# Side-chain substitutions in a minibinder against a Uma2 family endonuclease

The binder covered a surface built around an exposed β-strand of its target, a Uma2 family endonuclease from unclassified Acidobacteriota. Hydrophobic side chains lined this strand, while nearby loops and a helix added both nonpolar and polar groups, including arginines.

Target sequence: MIAARCAVHGDAGSPSPPGSPSRALAPARASHAGGGDSMAPMQDVQPRFGYRDLLVMPEDGRRYEIHGGALVVVPSPLPCHQIAVTELVTLLCEYGRRSGGIALAAPLDIVLDEHDVVQPDVVFFRASRRHLVQPYAATRVAPDIAVEVLSPSTASVDRGRKMRIFARYGVPEYWIVDPVRLEIEVHVLEDGAYRRAQLATGVDTVRSVLLPDLSFPAAGIFPFA

Starting sequence of the 89-residue binder: MLEVETRQIEKDYFSVDISKEGGLTDEEVKEIMNKFLKALKDGRLSYEGINDYLALFPLIIDGELKLNVEIGIKLSLEEVKKTVEEVLS

Modelled complex:
Amino acid sequence: MIAARCAVHGDAGSPSPPGSPSRALAPARASHAGGGDSMAPMQDVQPRFGYRDLLVMPEDGRRYEIHGGALVVVPSPLPCHQIAVTELVTLLCEYGRRSGGIALAAPLDIVLDEHDVVQPDVVFFRASRRHLVQPYAATRVAPDIAVEVLSPSTASVDRGRKMRIFARYGVPEYWIVDPVRLEIEVHVLEDGAYRRAQLATGVDTVRSVLLPDLSFPAAGIFPFA
Amino acid sequence: MLEVETRQIEKDYFSVDISKEGGLTDEEVKEIMNKFLKALKDGRLSYEGINDYLALFPLIIDGELKLNVEIGIKLSLEEVKKTVEEVLS
Repeated sequence: MIAARCAVHGDAGSPSPPGSPSRALAPARASHAGGGDSMAPMQDVQPRFGYRDLLVMPEDGRRYEIHGGALVVVPSPLPCHQIAVTELVTLLCEYGRRSGGIALAAPLDIVLDEHDVVQPDVVFFRASRRHLVQPYAATRVAPDIAVEVLSPSTASVDRGRKMRIFARYGVPEYWIVDPVRLEIEVHVLEDGAYRRAQLATGVDTVRSVLLPDLSFPAAGIFPFA
Repeated sequence: MLEVETRQIEKDYFSVDISKEGGLTDEEVKEIMNKFLKALKDGRLSYEGINDYLALFPLIIDGELKLNVEIGIKLSLEEVKKTVEEVLS
């Protein structure tokens, strides 16, 4: 695991993005959450942070991500977040053993691109794609399911910019888990954008659209409630 | 001379635009980034000891390099402005 050894200060040849990440890095102001965009003459030259910068970050116990070339420091989670993650990992690992797939939990870099590096709280690779997860090499492929468990300061990012990153790289299914509202959203990728297929709470059965035999009661991942 | 504008985007979420007449250099962006990362490490960008969200966006606007910093923190706008001033001083 590399999260603890991410000791990057964004030096030297890595500062980027105007810049966000794709060739047309000029997302609208609102979509960039206050990032200034320019359609001015010089749109490509910027210091963009990349995976190379994460590899040299100081080991300070924090998780770092790269969102379209922006350096993002992920806050430490509360116990409610960690309990939900732990229950989900347990469920997905059990499902993986039955199906031949594999579940992984953060901290874990998913290197979607040099300028898009994320650490979803939980990821799942179905059996046909398990071979793409190499135990001794960085994971450079998009998962089949990505799960984010919300923290108070990151909810808008998980519903906005991160959702768009997952869509861009073709993640078929994206779950948003709210450990305060005790809600689970299942989003499915259709035509380059996510549609919320389910909002589950309480006794509702959460069901993966991609993997229909993956299901569980929503309350099952919030035992603290 | 750094020009700093802090505004609240939504509850507990702030945008800080940092610029300089003529644009920032790459070295200045790295220096500012390091100040924010050090402030995080030192607990100066925390709510009651809980670390908060930080994102650093280097941007080119009208041919000039600027830095946008997003901060997710449970503080008032005035508290965030004071904290940013202290980080950058």

Initially, binder strand 3 paired with the target strand, L54 and L56 forming backbone hydrogen bonds to target V73 and L71, respectively. Binder helix 1 lay against target F49, R62, L71 and V73, and binder Y53 and E70 reached target R161.

All structures and outcomes here were predicted by computation, and none was checked in the laboratory. Each trial was compared with its parent, the best design up to that point.

## Trial 1: A55L/F57E

A55L/F57E scored above the starting design and became the parent. On binder strand 3, A55 had only grazed the target, whereas leucine reached target A70 and V72. Glutamate at binder position 57 kept the contact with target A70 but gave up the phenylalanine's packing against R161, and the binder shifted. Fuller hydrophobic packing or a negative charge near the arginine could have supplied the gain.

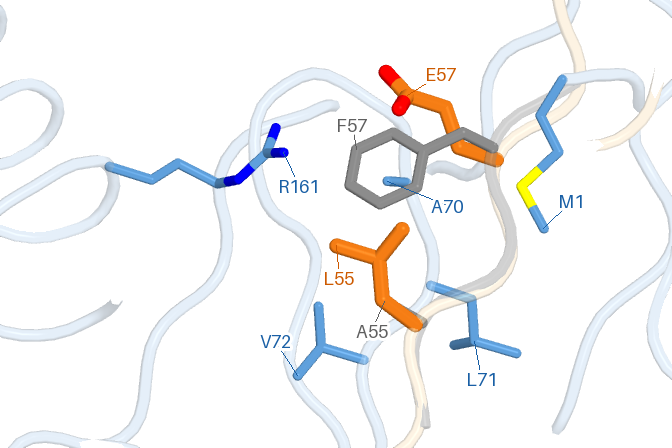
A55L/F57E near target A70, L71, V72 and R161, with the old binder laid onto the new pose; old side chains are gray, new ones orange and target residues blue. Only one of the repeated predictions is pictured each time, with dashes for its possible hydrogen bonds; some don't hold up in repeat predictions, and the text doesn't count them.

## Trial 2: L54P

L54P was predicted to be strongly deleterious and was discarded. Binder L54 had both packed against target V73 and hydrogen-bonded to its backbone. The variant could not be placed reliably, so its contacts were unknown. Proline lacks an amide hydrogen and restricts the backbone, which probably suited this paired strand poorly.

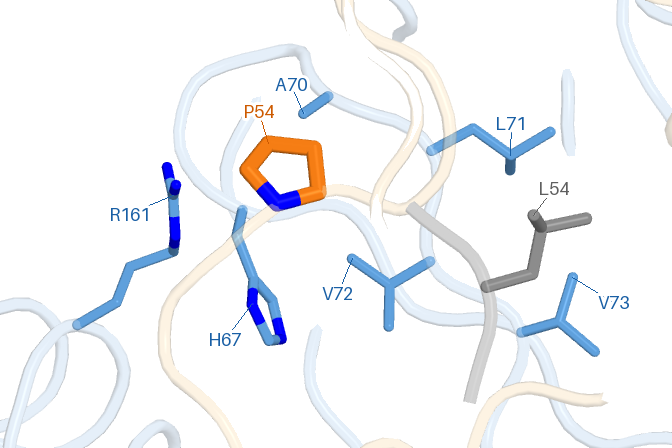
L54P laid onto the parent's pose, beside target L71, V72 and V73.

## Trial 3: G72F

With G72F, the design came out far ahead in the prediction, and the substitution was kept. Glycine on binder strand 4 had scarcely reached target S153; the new ring rested against both P152 and S153. The binder moved, and its Y53 lost contact with target P75. The large side chain presumably paid off by covering a loop surface that glycine had left open.

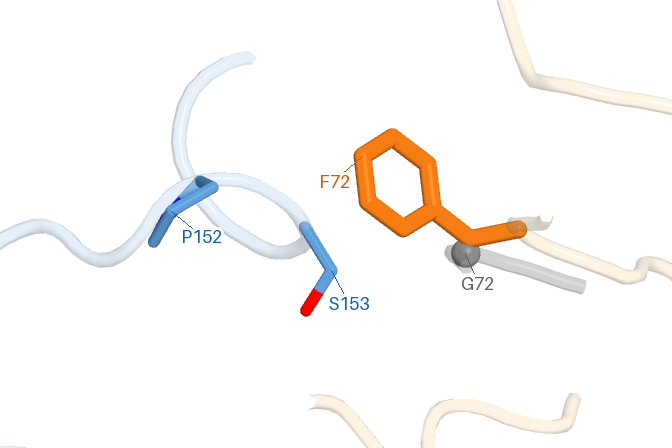
G72F beside target P152 and S153.

## Trial 4: D26W/K41S/L55I

D26W/K41S/L55I was predicted to strengthen binding and was carried forward. On binder helix 1, D26 had made no lasting contact, but tryptophan lay against target P47, R48 and F49. Binder position 41 remained at the fringe of target R62, while I55 packed against target V72 and R161 instead of A70 and V72.

As the pose adjusted, binder M33, L37 and Y53 gained contacts with target M57, Y64 and P75, respectively. Binder Y53 lost its hydrogen bond to target R161, and binder P58 left target P47. The tryptophan's broad nonpolar face was a plausible contributor, though its effect was not isolated.

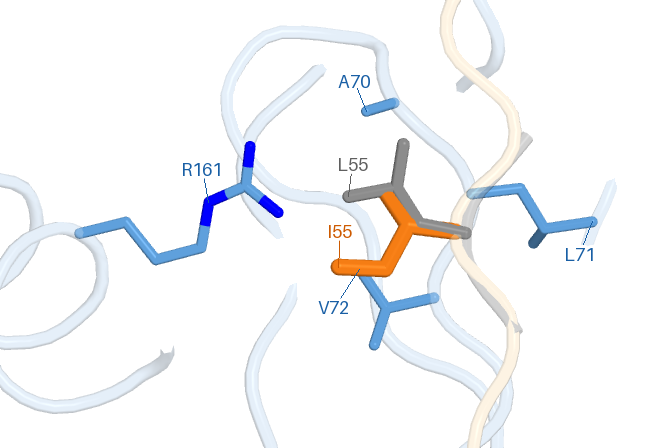
L55I with target A70, L71, V72 and R161.

## Trial 5: I55D

I55D scored below the parent, so isoleucine stayed. The aspartate still touched target V72 and formed a salt bridge with target R161, to which binder Y53 again hydrogen-bonded. However, the binder shifted, losing packing against target M57 and P75 and a hydrogen bond between its L40 backbone and target R62. The charge pair apparently did not repay these losses and the cost of stripping water from a carboxylate.

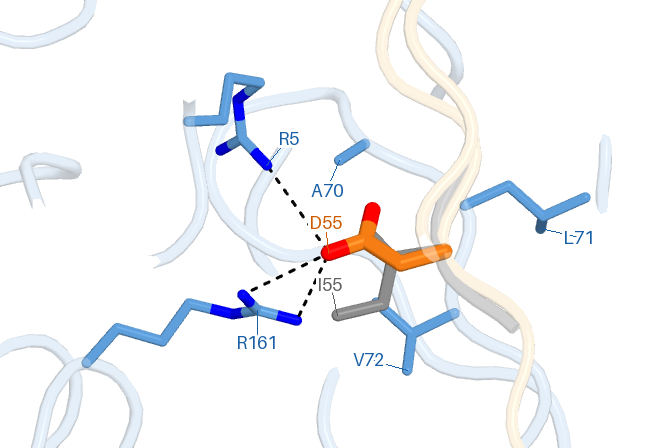
I55D near target V72 and R161, with the old binder laid onto the new pose.

## Trial 6: N51Y/I55L/P58W/I60L

N51Y/I55L/P58W/I60L was far inferior by the score and was dropped. In the parent, binder loop residue N51 had skimmed target R62 and P75. Along binder strand 3, I55 had met target V72 and R161, P58 target F49, and I60 target Q46. No dependable pose emerged to explain the decline. Leucine had already been tolerated at position 55, so suspicion fell on the other substitutions, perhaps the bulky tryptophan replacing a compact proline.

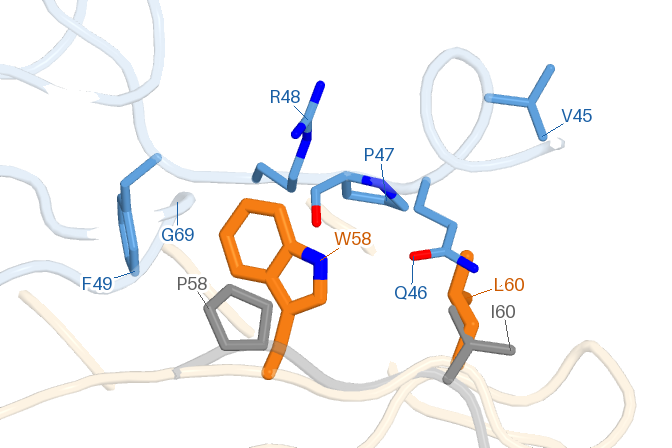
P58W/I60L laid onto the parent's pose, near target Q46, P47 and F49.

## Trial 7: N34D/N51D/D52A/I60W

Predicted to be beneficial, N34D/N51D/D52A/I60W became the next parent. Binder D51 turned a marginal contact with target R62 into a salt bridge. Binder W60 retained the contact with target Q46, extended over P47 and hydrogen-bonded to that proline's backbone. Binder position 34 made no steady contact, and 52 remained peripheral.

Elsewhere, binder L37 gained packing against target V73, while binder L56 and L65 lost theirs against target L71 and P47. The salt bridge and the indole were both reasonable explanations, but the trial could not separate them.

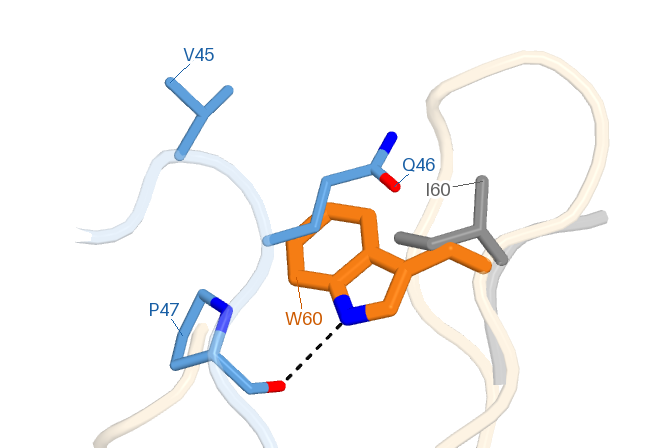
I60W alongside target V45, Q46 and P47.

## Trial 8: W26Q/D51Y/Y53V

W26Q/D51Y/Y53V came out far behind in the prediction and was not kept. Binder Q26 abandoned the tryptophan's patch on target P47, R48 and F49. Binder Y51 exchanged the salt bridge to target R62 for a backbone hydrogen bond with target S153. Valine at binder position 53 touched target P75, S153 and T154, but missed V72, V74 and V157, which tyrosine had covered. The pose shifted and helix 1 lost further packing, so the damage may have had several sources.

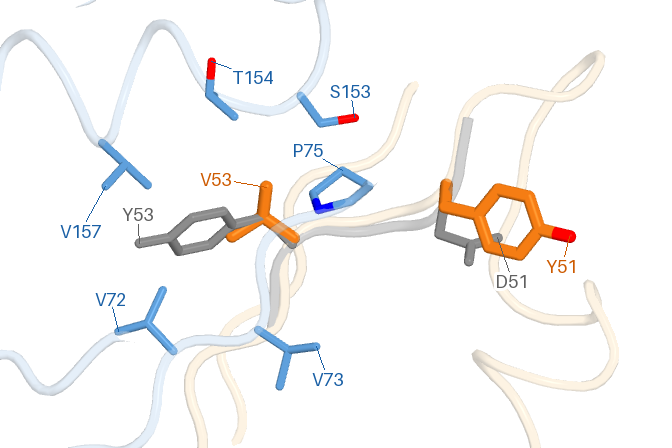
D51Y/Y53V near target V72, P75, S153, T154 and V157, with the old binder laid onto the new pose.

## Trial 9: M33L/I50Y

M33L/I50Y was predicted to be neutral, leaving the parent in place. Like methionine, leucine at binder position 33 sat against target F49, M57 and L71. Tyrosine at binder loop position 50 preserved the contact with target L78. Both replacements seemed to do much the same job as the originals.

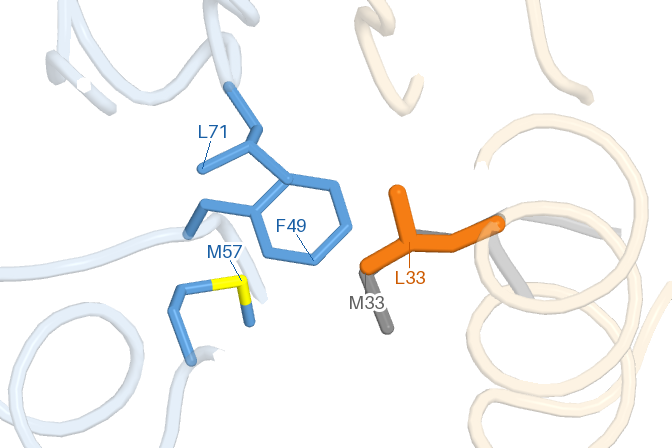
M33L among target F49, M57 and L71.

## Trial 10: M33F/L54I

M33F/L54I scored about level with the parent, which was retained. Binder F33 traded target F49 for Y64 while keeping M57 and L71. Binder I54 lost the packing against target V73 but preserved the backbone hydrogen bond, suggesting that strand pairing mattered more there than the exact side-chain shape.

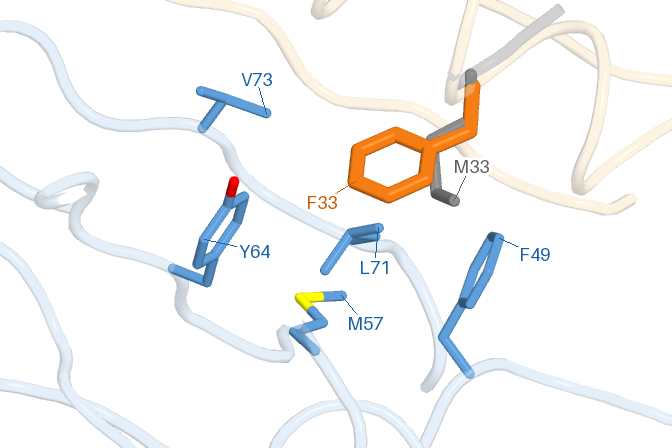
M33F with target F49, M57, Y64, L71 and V73.

## Trial 11: S41Y/Y53A/I55T/L56N

S41Y/Y53A/I55T/L56N was predicted to weaken binding greatly and was set aside. Alanine at binder position 53 made only glancing contacts where tyrosine had spanned target V72, V74, P75, T154 and V157. Binder Y41 reached target D60, T55 kept target V72 and hydrogen-bonded to R161, and binder N56 maintained backbone pairing with target L71. The binder moved, and helix 1 lost contacts with target F49, M57 and Y64. Removing the ring at 53 was a likely cause, although the accompanying substitutions could have contributed.

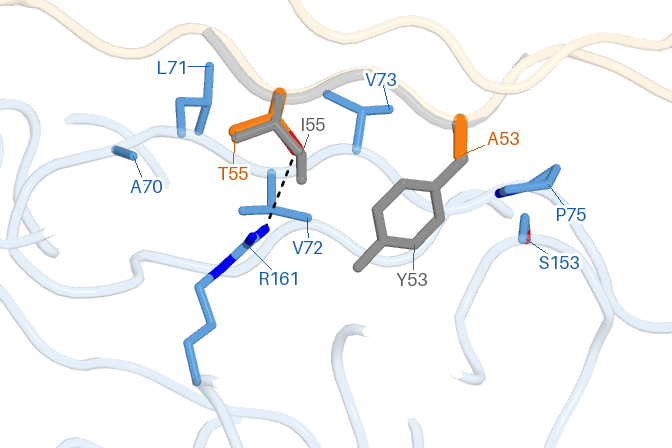
Y53A/I55T near target V72, V73, P75, S153 and R161, with the old binder laid onto the new pose.

## Trial 12: L37F/L56K/F72W

L37F/L56K/F72W scored far below the parent and was rejected. Binder L37 had nestled against target Y64 and V73, binder L56 had paired with target L71, and binder F72 had covered target S153 and V157. Without a trustworthy pose for the variant, the cause remained uncertain. Crowding by larger rings and a new charge on the pairing strand were both possibilities.

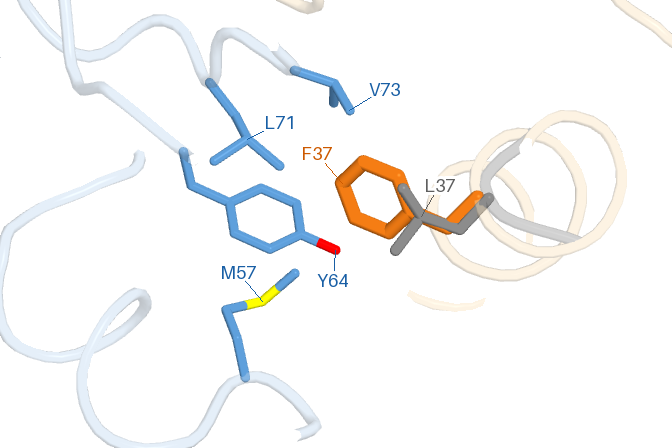
L37F laid onto the parent's pose, among target M57, Y64, L71 and V73.

## Trial 13: E57I/W60V

E57I/W60V came out roughly even in the prediction, and the parent stood. Binder I57 still met target A70 but could not form the glutamate's salt bridge with R161. Binder V60 kept target Q46 while losing the packing and hydrogen bond to P47. These lost interactions appeared dispensable, at least in this combination.

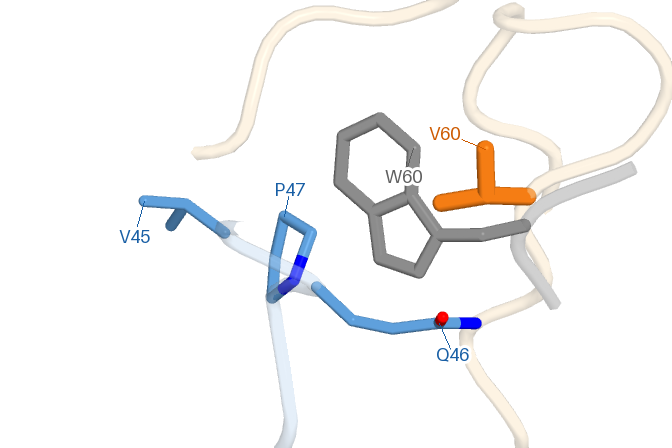
W60V beside target V45, Q46 and P47.

## Trial 14: L54P

On the current parent, L54P was far inferior by the score, so leucine remained. This time the model placed the binder, with P54 retaining both packing and a backbone hydrogen bond to target V73. The contacts therefore did not explain the penalty. Proline can still accept a hydrogen bond through its carbonyl, but its ring may have strained the strand.

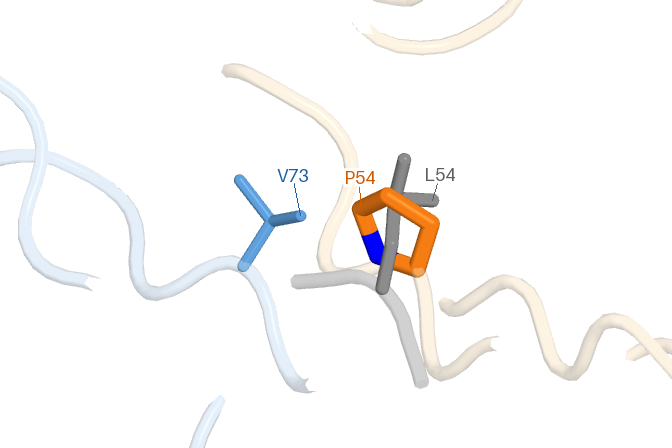
L54P next to target V73.

## Trial 15: M33R/W60I

The predicted effect of M33R/W60I was neutral, and neither substitution was adopted. Binder R33 kept the methionine's contacts with target F49, M57 and L71, plausibly through the aliphatic part of its side chain. Binder I60 touched target Q46 without the tryptophan's hold on P47, again suggesting that the indole was optional.

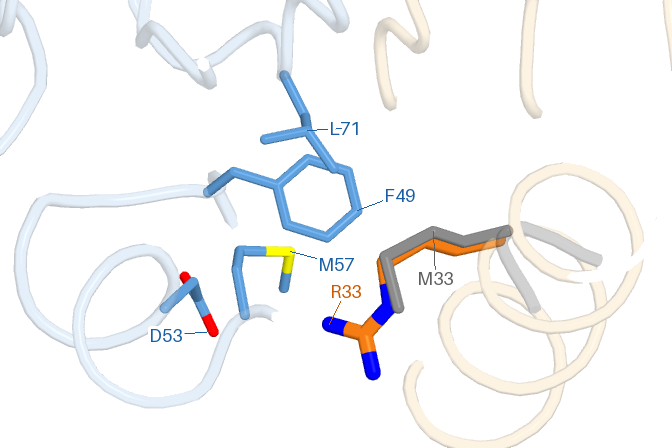
M33R with target F49, D53, M57 and L71.

## The best design and what the predictions favored

The best design came from trial 7 and scored far above the start. It carried D26W/N34D/K41S/N51D/D52A/A55I/F57E/I60W/G72F.

Its sequence: MLEVETRQIEKDYFSVDISKEGGLTWEEVKEIMDKFLKALSDGRLSYEGIDAYLILEPLWIDGELKLNVEIFIKLSLEEVKKTVEEVLS

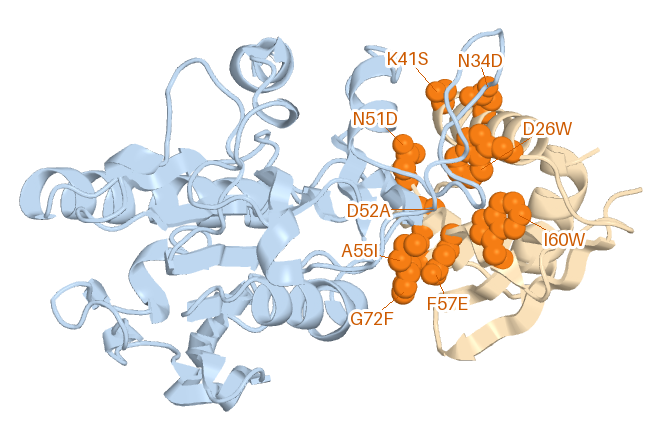
The whole final complex, with the target pale blue, the binder pale orange and side chains that differ from the start as orange spheres.

The predictions favored a binder whose positions 54 and 56 paired with the backbone of target V73 and L71, with hydrophobic packing on either side. The clearest single gain was phenylalanine at binder position 72, by target S153. Tyrosine at 53, bridging target V72 and V157, and tryptophan at 26, over target P47 to F49, also appeared important, though only from combined substitutions. At binder position 55, isoleucine was preferred to aspartate despite the nearby arginine.

Acidic residues at binder positions 51 and 70 complemented target R62 and R161, but their individual worth was not established. Binder position 33 accepted varied side chains with substantial nonpolar surface, and 50, 57 and 60 also allowed alternatives. The predictions argued against proline at 54 and, less directly, against small residues at 53. They also disfavored the combinations that added bulk at 58, or at 37 and 72 alongside a lysine at 56.